Substitutions in a minibinder against ferritin

The target was a ferritin from Desulfuromonas sp., or possibly one domain of it, and the binder was an 88-residue miniprotein.

Target sequence: MNSNDAVQQAIYDSLLTEKDAMDFYRTAALYVKNPDARRMFELLAKEEREHAEWFHRICNRIDLDEFLRLIDSGPSPDSSWLSRLDSIPDLENGELEVMKVAMRQEKDLEKELQRIADATEDPDVRQIYEANIASTHRHFEMISQEYNRLKELLSL

Starting binder sequence: RDIPLPPERQAFLDRVEDKFAEMVGNIEAAANTLDVFVKRFVKAGPGGEDILHNLLRFMQRTFGPDFEAVIDRLPPELRADAREVLAR

In silico complex, binder last:
């Protein structure tokens, strides 16, 4: 009973984290000048929305109407993902710095998702976390590849 | 009365305006998005006040009566900044 409540709290927190990631990538897509990077961030935002939907399906703390309102509420002022951009003084030219923030956040998220998956006994819940872990790892690799490509183009 | 912007800054503003246009009728999303963008992105660099001015004028035209409600949901300091920029 208490462990089931702890699992449900973790699922709800994971849902909120995926929504924050979605908002971060939607914001990043507006800022980047490079069309390939912008398209990558738009894809990542769409995938983070899908991840939030996966968590919603197994979350008993938020109904469909509440979920749709959350997804459509815009970025949280307290988003830890977005707050990492506060230290980038020239966002117009900070494409590489945005990608570095994104890579760090994806890596930290993968670690947290793995910790929750390892603590979860319910196979249906674990399956959702494992799918998200695989996707989060792929996100890191995609961003890393674009970062290296853009860095070489700018002779950095 | 939009302030002329360099082409790349105008392209950025165009994308931001398209995003806000999607939020017409959603005062909460518009206020939250405006808070984040102004605080973290528009005010961070040179020319940010010109972008903010044009964005607020766009929102005033596009949100109509809802625009004041969006501004009222902003934190007090940002609300004051937004009104000062509009008054110019």
């Amino acid at each position: 009973m208490n462990s089931n409540d702890a699992v449900q709290q973790a699922i709800y927190d994971s849902l909120l984290t995926e929504k924050d990631a979605m908002d971060f990538y939607r914001t990043a897509a507006l800022y980047v000048k490079n069309p390939d990077a912008r398209r990558m961030f738009e894809l990542l935002a769409k995938e983070e929305r899908e991840h939030a939907e996966w968590f919603h399906r197994i979350c008993n703390r938020i109904d469909l109407d509440e979920f749709l309102r959350l997804i459509d509420s815009g970025p949280s002022p307290d988003s830890s993902w977005l707050s990492r951009l506060d230290s980038i003084p020239d966002l117009e030219n900070g494409e590489l710095e945005v990608m570095k923030v994104a890579m760090r956040q994806e890596k930290d998220l993968e670690k947290e998702l793995q910790r929750i998956a390892d603590a979860t006994e319910d196979p249906d819940v674990r399956q959702i976390y494992e799918a998200n872990i695989a996707s989060t790892h792929r996100h890191f690799e995609m961003i890393s590849q674009e970062y290296n490509r853009l860095k070489e183009l700018l002779s950095l | 009365r939009d302030i002329p912007l360099p082409p790349e800054r105008q392209a950025f503003l165009d994308r931001v305006e398209d995003k806000f246009a999607e939020m017409v009728g959603n005062i909460e999303a518009a206020a939250n998005t405006l808070d984040v963008f102004v605080k973290r992105f528009v005010k961070a660099g040179p020319g940010g006040e010109d972008i903010l001015h044009n964005l607020l004028r766009f929102m005033q035209r596009t949100f109509g009566p809802d625009f004041e409600a969006v501004i009222d949901r902003l934190p007090p300091e940002l609300r004051a900044d937004a009104r000062e920029v509009l008054a110019r």

The site spanned helices and loops of the target. In the starting model, binder helix 1 lay against target L30 and Y31 and nearby charged residues, while helix 2 reached from the target's S73–P75 loop to its L82, D86 and L91. Every structure and outcome here came from computer prediction, with nothing measured in an experiment. Each design added one binder substitution to the working design, meaning the best one so far, and was compared with it.

Design 1. With N32D, the binder was predicted to bind much less strongly. In helix 2, N32 had hydrogen-bonded to the backbone of target S73 and rested against G74 and P75. The variant could not be placed reliably, so its contacts were unknown. Aspartate is charged and lacks asparagine's hydrogen-bond donor, which may have made it a poor partner for this loop.

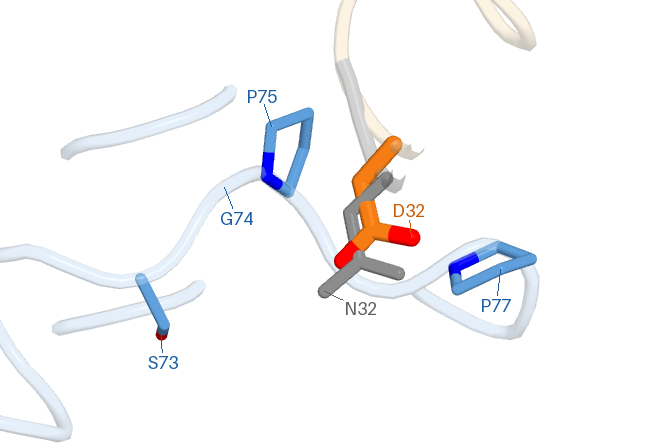
N32D beside target S73, G74, P75 and P77, with the old side chain gray, the new one orange and target residues blue. Only one of the repeated predictions is pictured each time, with dashes for its possible hydrogen bonds; the text goes by what most predictions agree on, which may be fewer bonds.

Design 2. When F37Q was present, the binder's modelled hold loosened sharply. The helix 2 phenylalanine had lain against target L30. Glutamine instead touched and hydrogen-bonded to target Y31, and the binder shifted position. The new bond apparently could not replace a nonpolar ring against leucine.

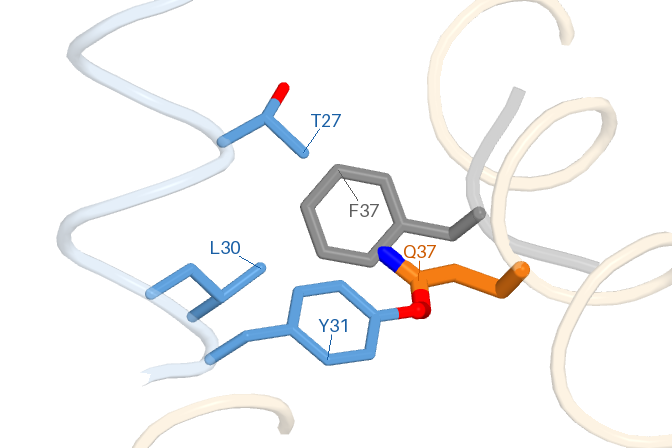
F37Q with target T27, L30 and Y31.

Design 3. Next came R15K, and predicted affinity worsened greatly. In helix 1, R15 had hydrogen-bonded to the backbone of target L30 and leaned against target R38 despite their shared positive charge. Lysine kept the bond and the nearby like charge but lost the close fit with R38. Arginine's flat guanidinium group can stack on another arginine, which may be what lysine failed to supply.

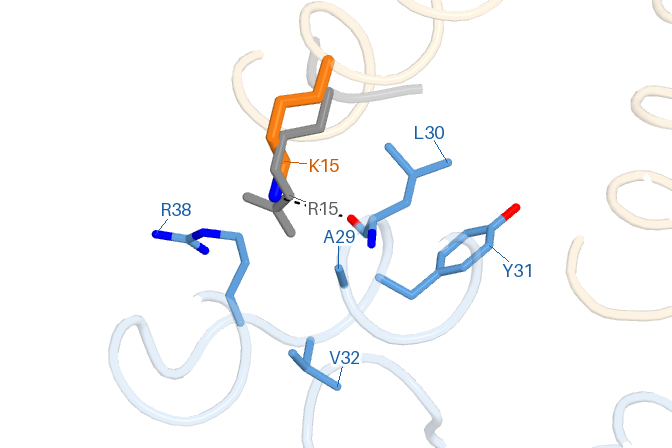
R15K near target L30, Y31 and R38.

Design 4. R40V made the binder, by prediction, far looser than the working design. From helix 2, R40 had touched target L82 and formed a salt bridge with target D86. The variant had no dependable binding position, but a short, nonpolar valine would presumably lack both the reach and the polar groups that arginine offered.

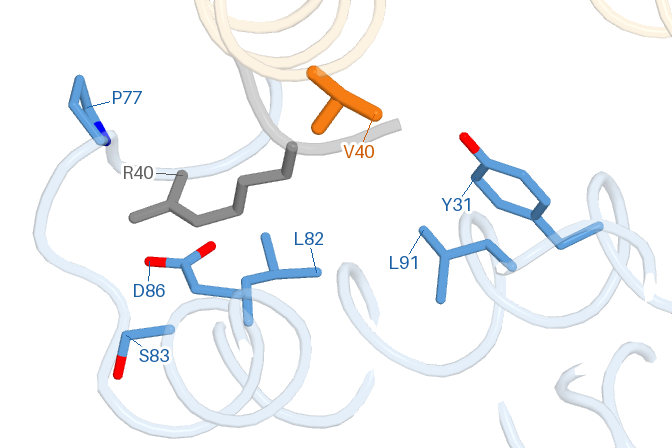
R40V laid onto the earlier design's pose, with target L82, D86 and L91.

Design 5. With K19F included, the binder was expected to outbind the working design. In helix 1, K19 had touched target L30 while holding its positive charge near target R26. Phenylalanine lay against both, although binder F41 lost contact with target Y31. The gain could have come from relieving repulsion, adding nonpolar contact, or both. K19F joined the working design.

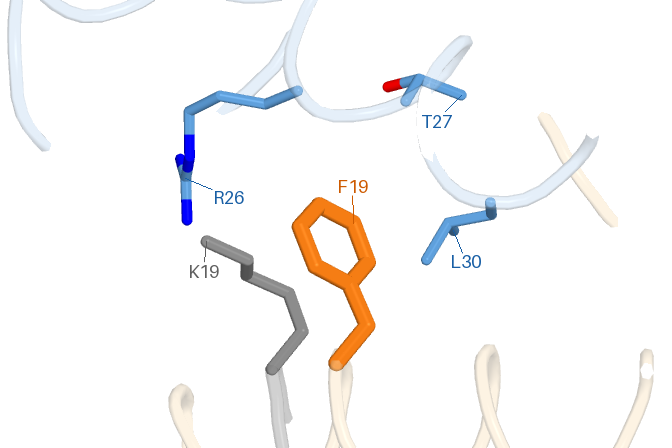
K19F with target R26, T27 and L30.

Design 6. After A29S, the binder was predicted to bind far less strongly. Like the alanine in helix 2, serine touched target S73, and it added a hydrogen bond to the backbone of target G74. New contacts appeared with target P75 and P77, but binder E28 left S73, and binder N26 and N32 lost their bonds to the backbones of target D72 and S73. The added hydroxyl seemed to disrupt more than it contributed.

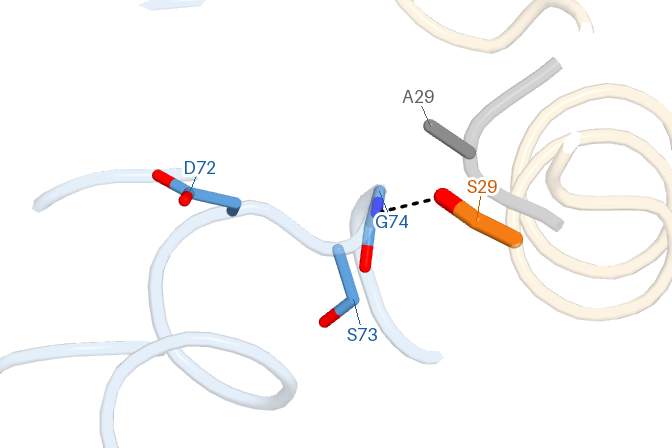
A29S with target D72, S73 and G74.

Design 7. Once N32H was in place, the computed hold loosened greatly. Histidine only grazed target S73, P75 and P77, giving up asparagine's backbone hydrogen bond and snug fit. Binder E28 also left S73, and other contacts rearranged. Together with N32D, this suggested that the loop favored a small, neutral amide here.

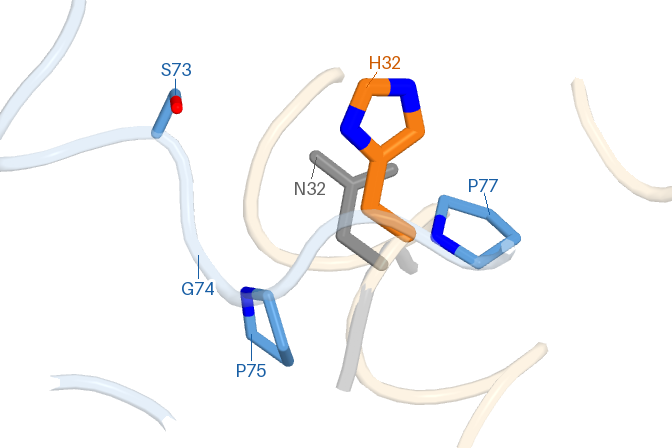
N32H with target S73, G74, P75 and P77.

Design 8. F19N followed, and predicted affinity was about maintained. Asparagine kept phenylalanine's contact with target L30 but not with R26, while binder R15 gained a hydrogen bond to the backbone of target V32. The ring thus seemed dispensable, and the earlier gain may have come mainly from removing lysine's charge. The working design kept F19.

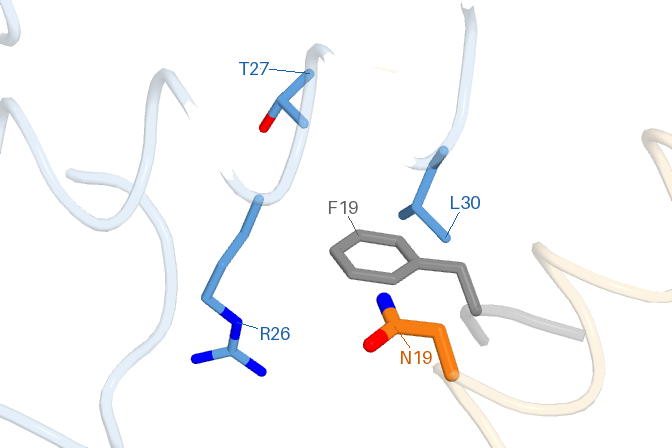
F19N with target R26, T27 and L30.

Design 9. E28N gave a looser binder than the working design in the prediction. The helix 2 glutamate had rested against target S73, which the shorter asparagine hardly reached, and binder N32 lost contact with target G74. The longer side chain probably helped seat the helix on this loop, though the lost charge may also have mattered.

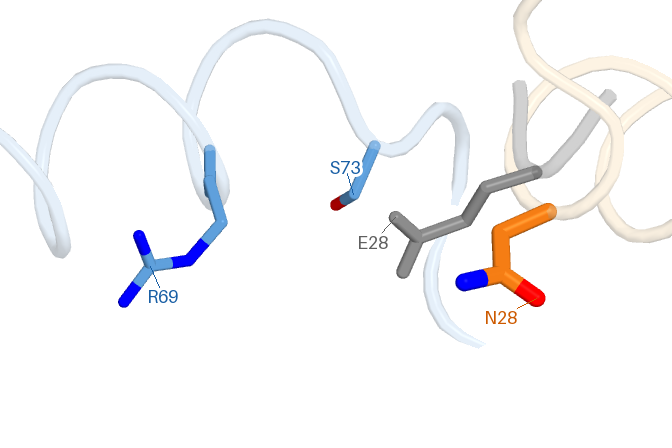
E28N with target R69 and S73.

Design 10. Carrying V36A, the binder was expected to underperform the working design. Both valine and alanine touched target P75 from helix 2. Elsewhere, binder F12 lost target L30 and binder E8 came near the like-charged target E92, while binder R40 and F41 gained contacts. Alanine may have filled the space less well, but these mixed changes did not establish a cause.

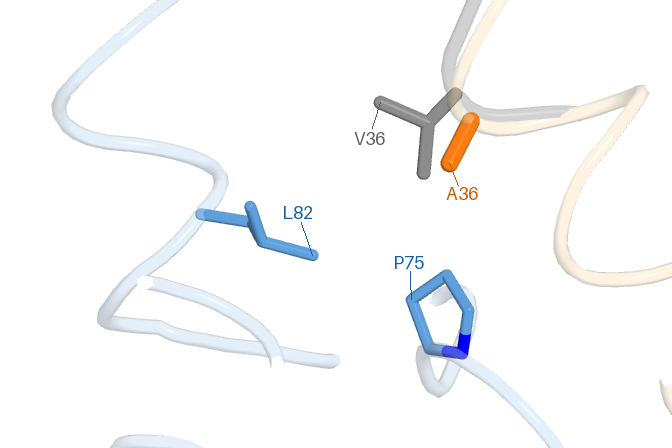
V36A with target P75 and L82.

Design 11. With V16H, the binder was predicted to bind less strongly. In helix 1, valine had only brushed target L30, whereas histidine pressed against both L30 and Y31. However, binder F12 lost L30, and binder E28 and N32 lost target S73 and G74, respectively. The larger ring may have nudged its neighbors out of place.

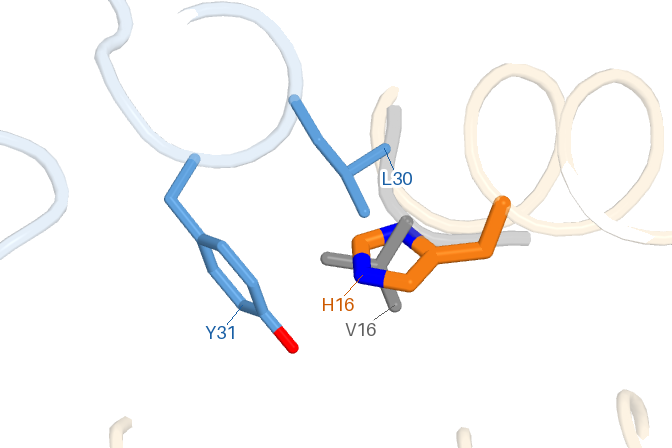
V16H with target L30 and Y31.

Design 12. When T33Y was present, the modelled hold tightened. In helix 2, threonine had scarcely reached target G74 and P75. Tyrosine lay against both and extended to target D23, touching it and forming a hydrogen bond. Its ring likely filled unused space beside the loop while its hydroxyl suited the acidic partner. T33Y was carried forward alongside K19F.

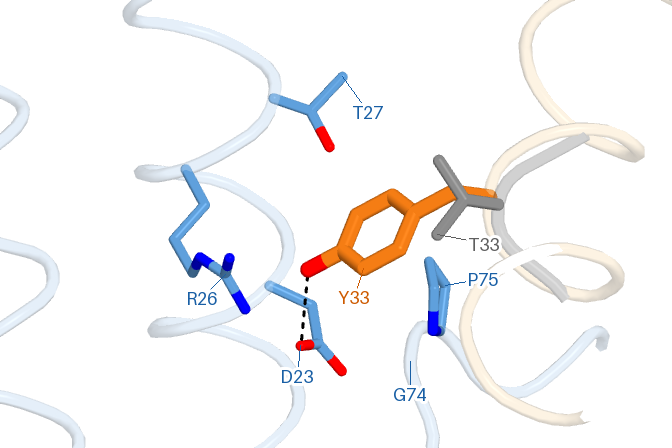
T33Y with target D23, G74 and P75.

Design 13. Next was V36Y, and predicted affinity improved. Tyrosine traded valine's contact with target P75 for contacts with target T27, L82 and L85 and a hydrogen bond to target Y31. Binder E8 also came against target E92. Given the decline with alanine, this position seemed to reward a large side chain able to reach the leucines. V36Y joined K19F and T33Y in the working design.

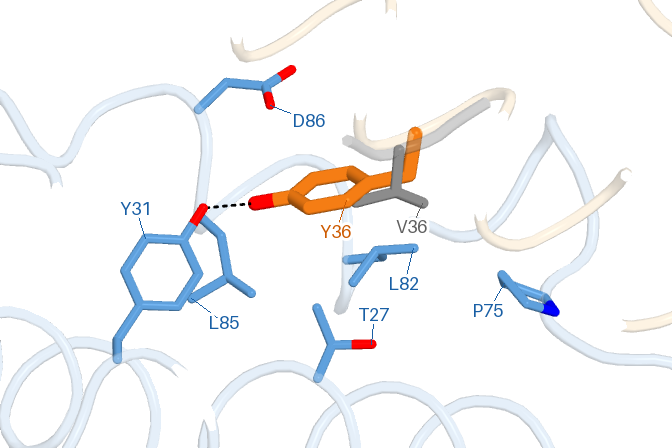
V36Y with target T27, Y31, P75, L82 and L85.

Design 14. F37Y was predicted to make a much looser binder than the working design. Phenylalanine had sat firmly against target L30, but tyrosine only skimmed T27 and L30, and a new contact between binder E8 and target K33 did not compensate. As with glutamine, a polar group here seemed to spoil the fit against leucine.

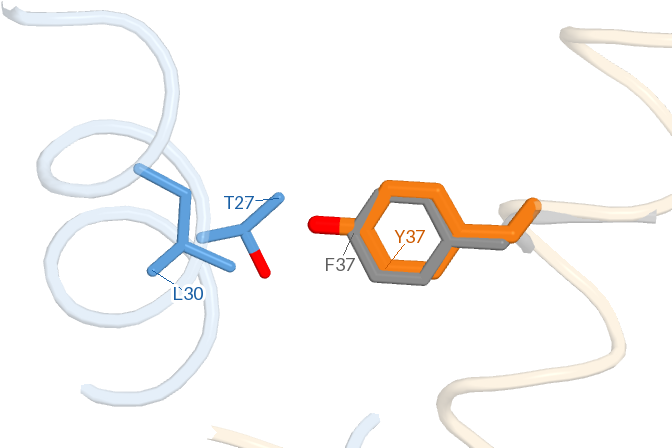
F37Y with target T27 and L30.

Design 15. With F19E included, the binder was expected to fall far behind the working design. Glutamate formed a salt bridge with target R26 but gave up phenylalanine's close fit against R26 and L30. Binder V16, by now resting on L30, lost that contact, and binder Y33 lost its bond and contact with target D23. Since phenylalanine and asparagine had both fared better than lysine, the position appeared to favor an uncharged residue touching L30.

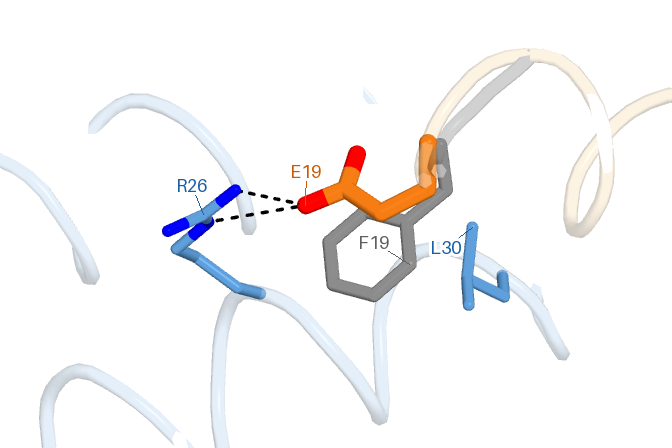
F19E with target R26 and L30.

Design 16. After R15F, the binder was predicted to bind much less strongly. Phenylalanine kept the contact with target R38 and removed the like charge, but lost the hydrogen bond to the backbone of target L30. Binder V16 also left L30. Lysine had kept the bond and phenylalanine the R38 contact, so arginine's advantage probably lay in providing both.

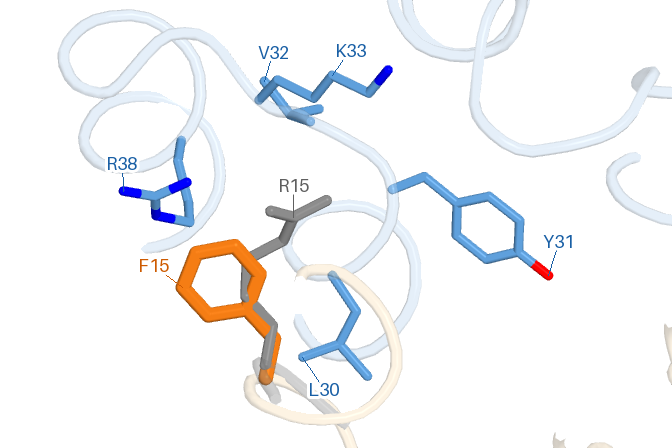
R15F near target L30, Y31 and R38.

Design 17. With V16S in place, the computed hold stayed about the same. Serine only brushed target L30, where valine had made fuller contact. Binder F12 gained target L91, while binder R40 lost it and binder R9 drew back from target E92. This position seemed to tolerate a small residue better than a bulky histidine. The working design kept V16.

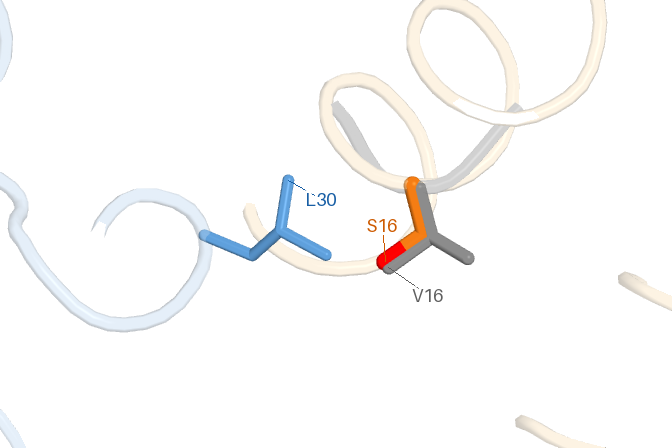
V16S with target L30.

The best design overall was design 13, carrying K19F, T33Y and V36Y. It was predicted to bind far more strongly than the starting binder, with a confidently modelled interface.

Final binder sequence: RDIPLPPERQAFLDRVEDFFAEMVGNIEAAANYLDYFVKRFVKAGPGGEDILHNLLRFMQRTFGPDFEAVIDRLPPELRADAREVLAR

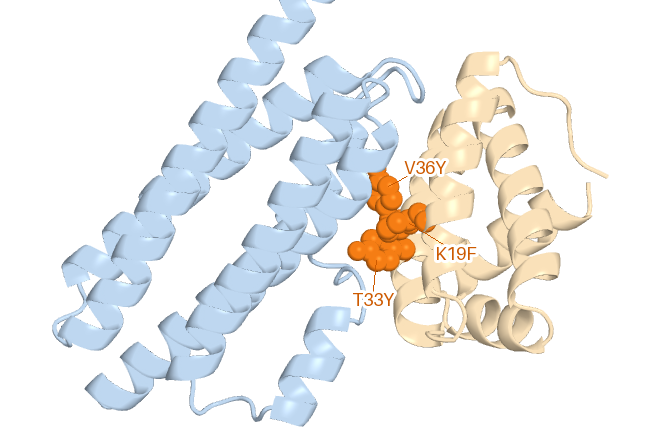
The final complex, with the target pale blue, the binder pale orange and side chains that differ from the start shown as orange spheres.

The predictions favored a binder that surrounded target L30 with F12, a small residue at 16, an uncharged residue at 19 and phenylalanine at 37. They favored arginine at binder position 15, where it met both the target's L30 backbone and R38. Along the target's D72–P75 loop, they favored keeping binder A29, N32 and E28, which formed a salt bridge with target R69 in the final model. Binder N26 also bonded to this loop but was never varied.

Tyrosine was favored at binder positions 33 and 36, combining ring contact with hydrogen bonds to target D23 and Y31, respectively. Arginine was preferred to valine at binder position 40, though in the final model it bonded to target Y31 and the I88 backbone and touched L91, without its original salt bridge. Binder E8 and R9, paired with target K33 and E92, went untested, as did F12 and F41.

The predictions argued against charge at binder position 19, polar groups at 29 and 37, bulk at 16, shorter side chains at 28, 36 and 40, and the replacements tried for R15 and N32. A new hydrogen bond or salt bridge was not enough when it came at the cost of existing contacts.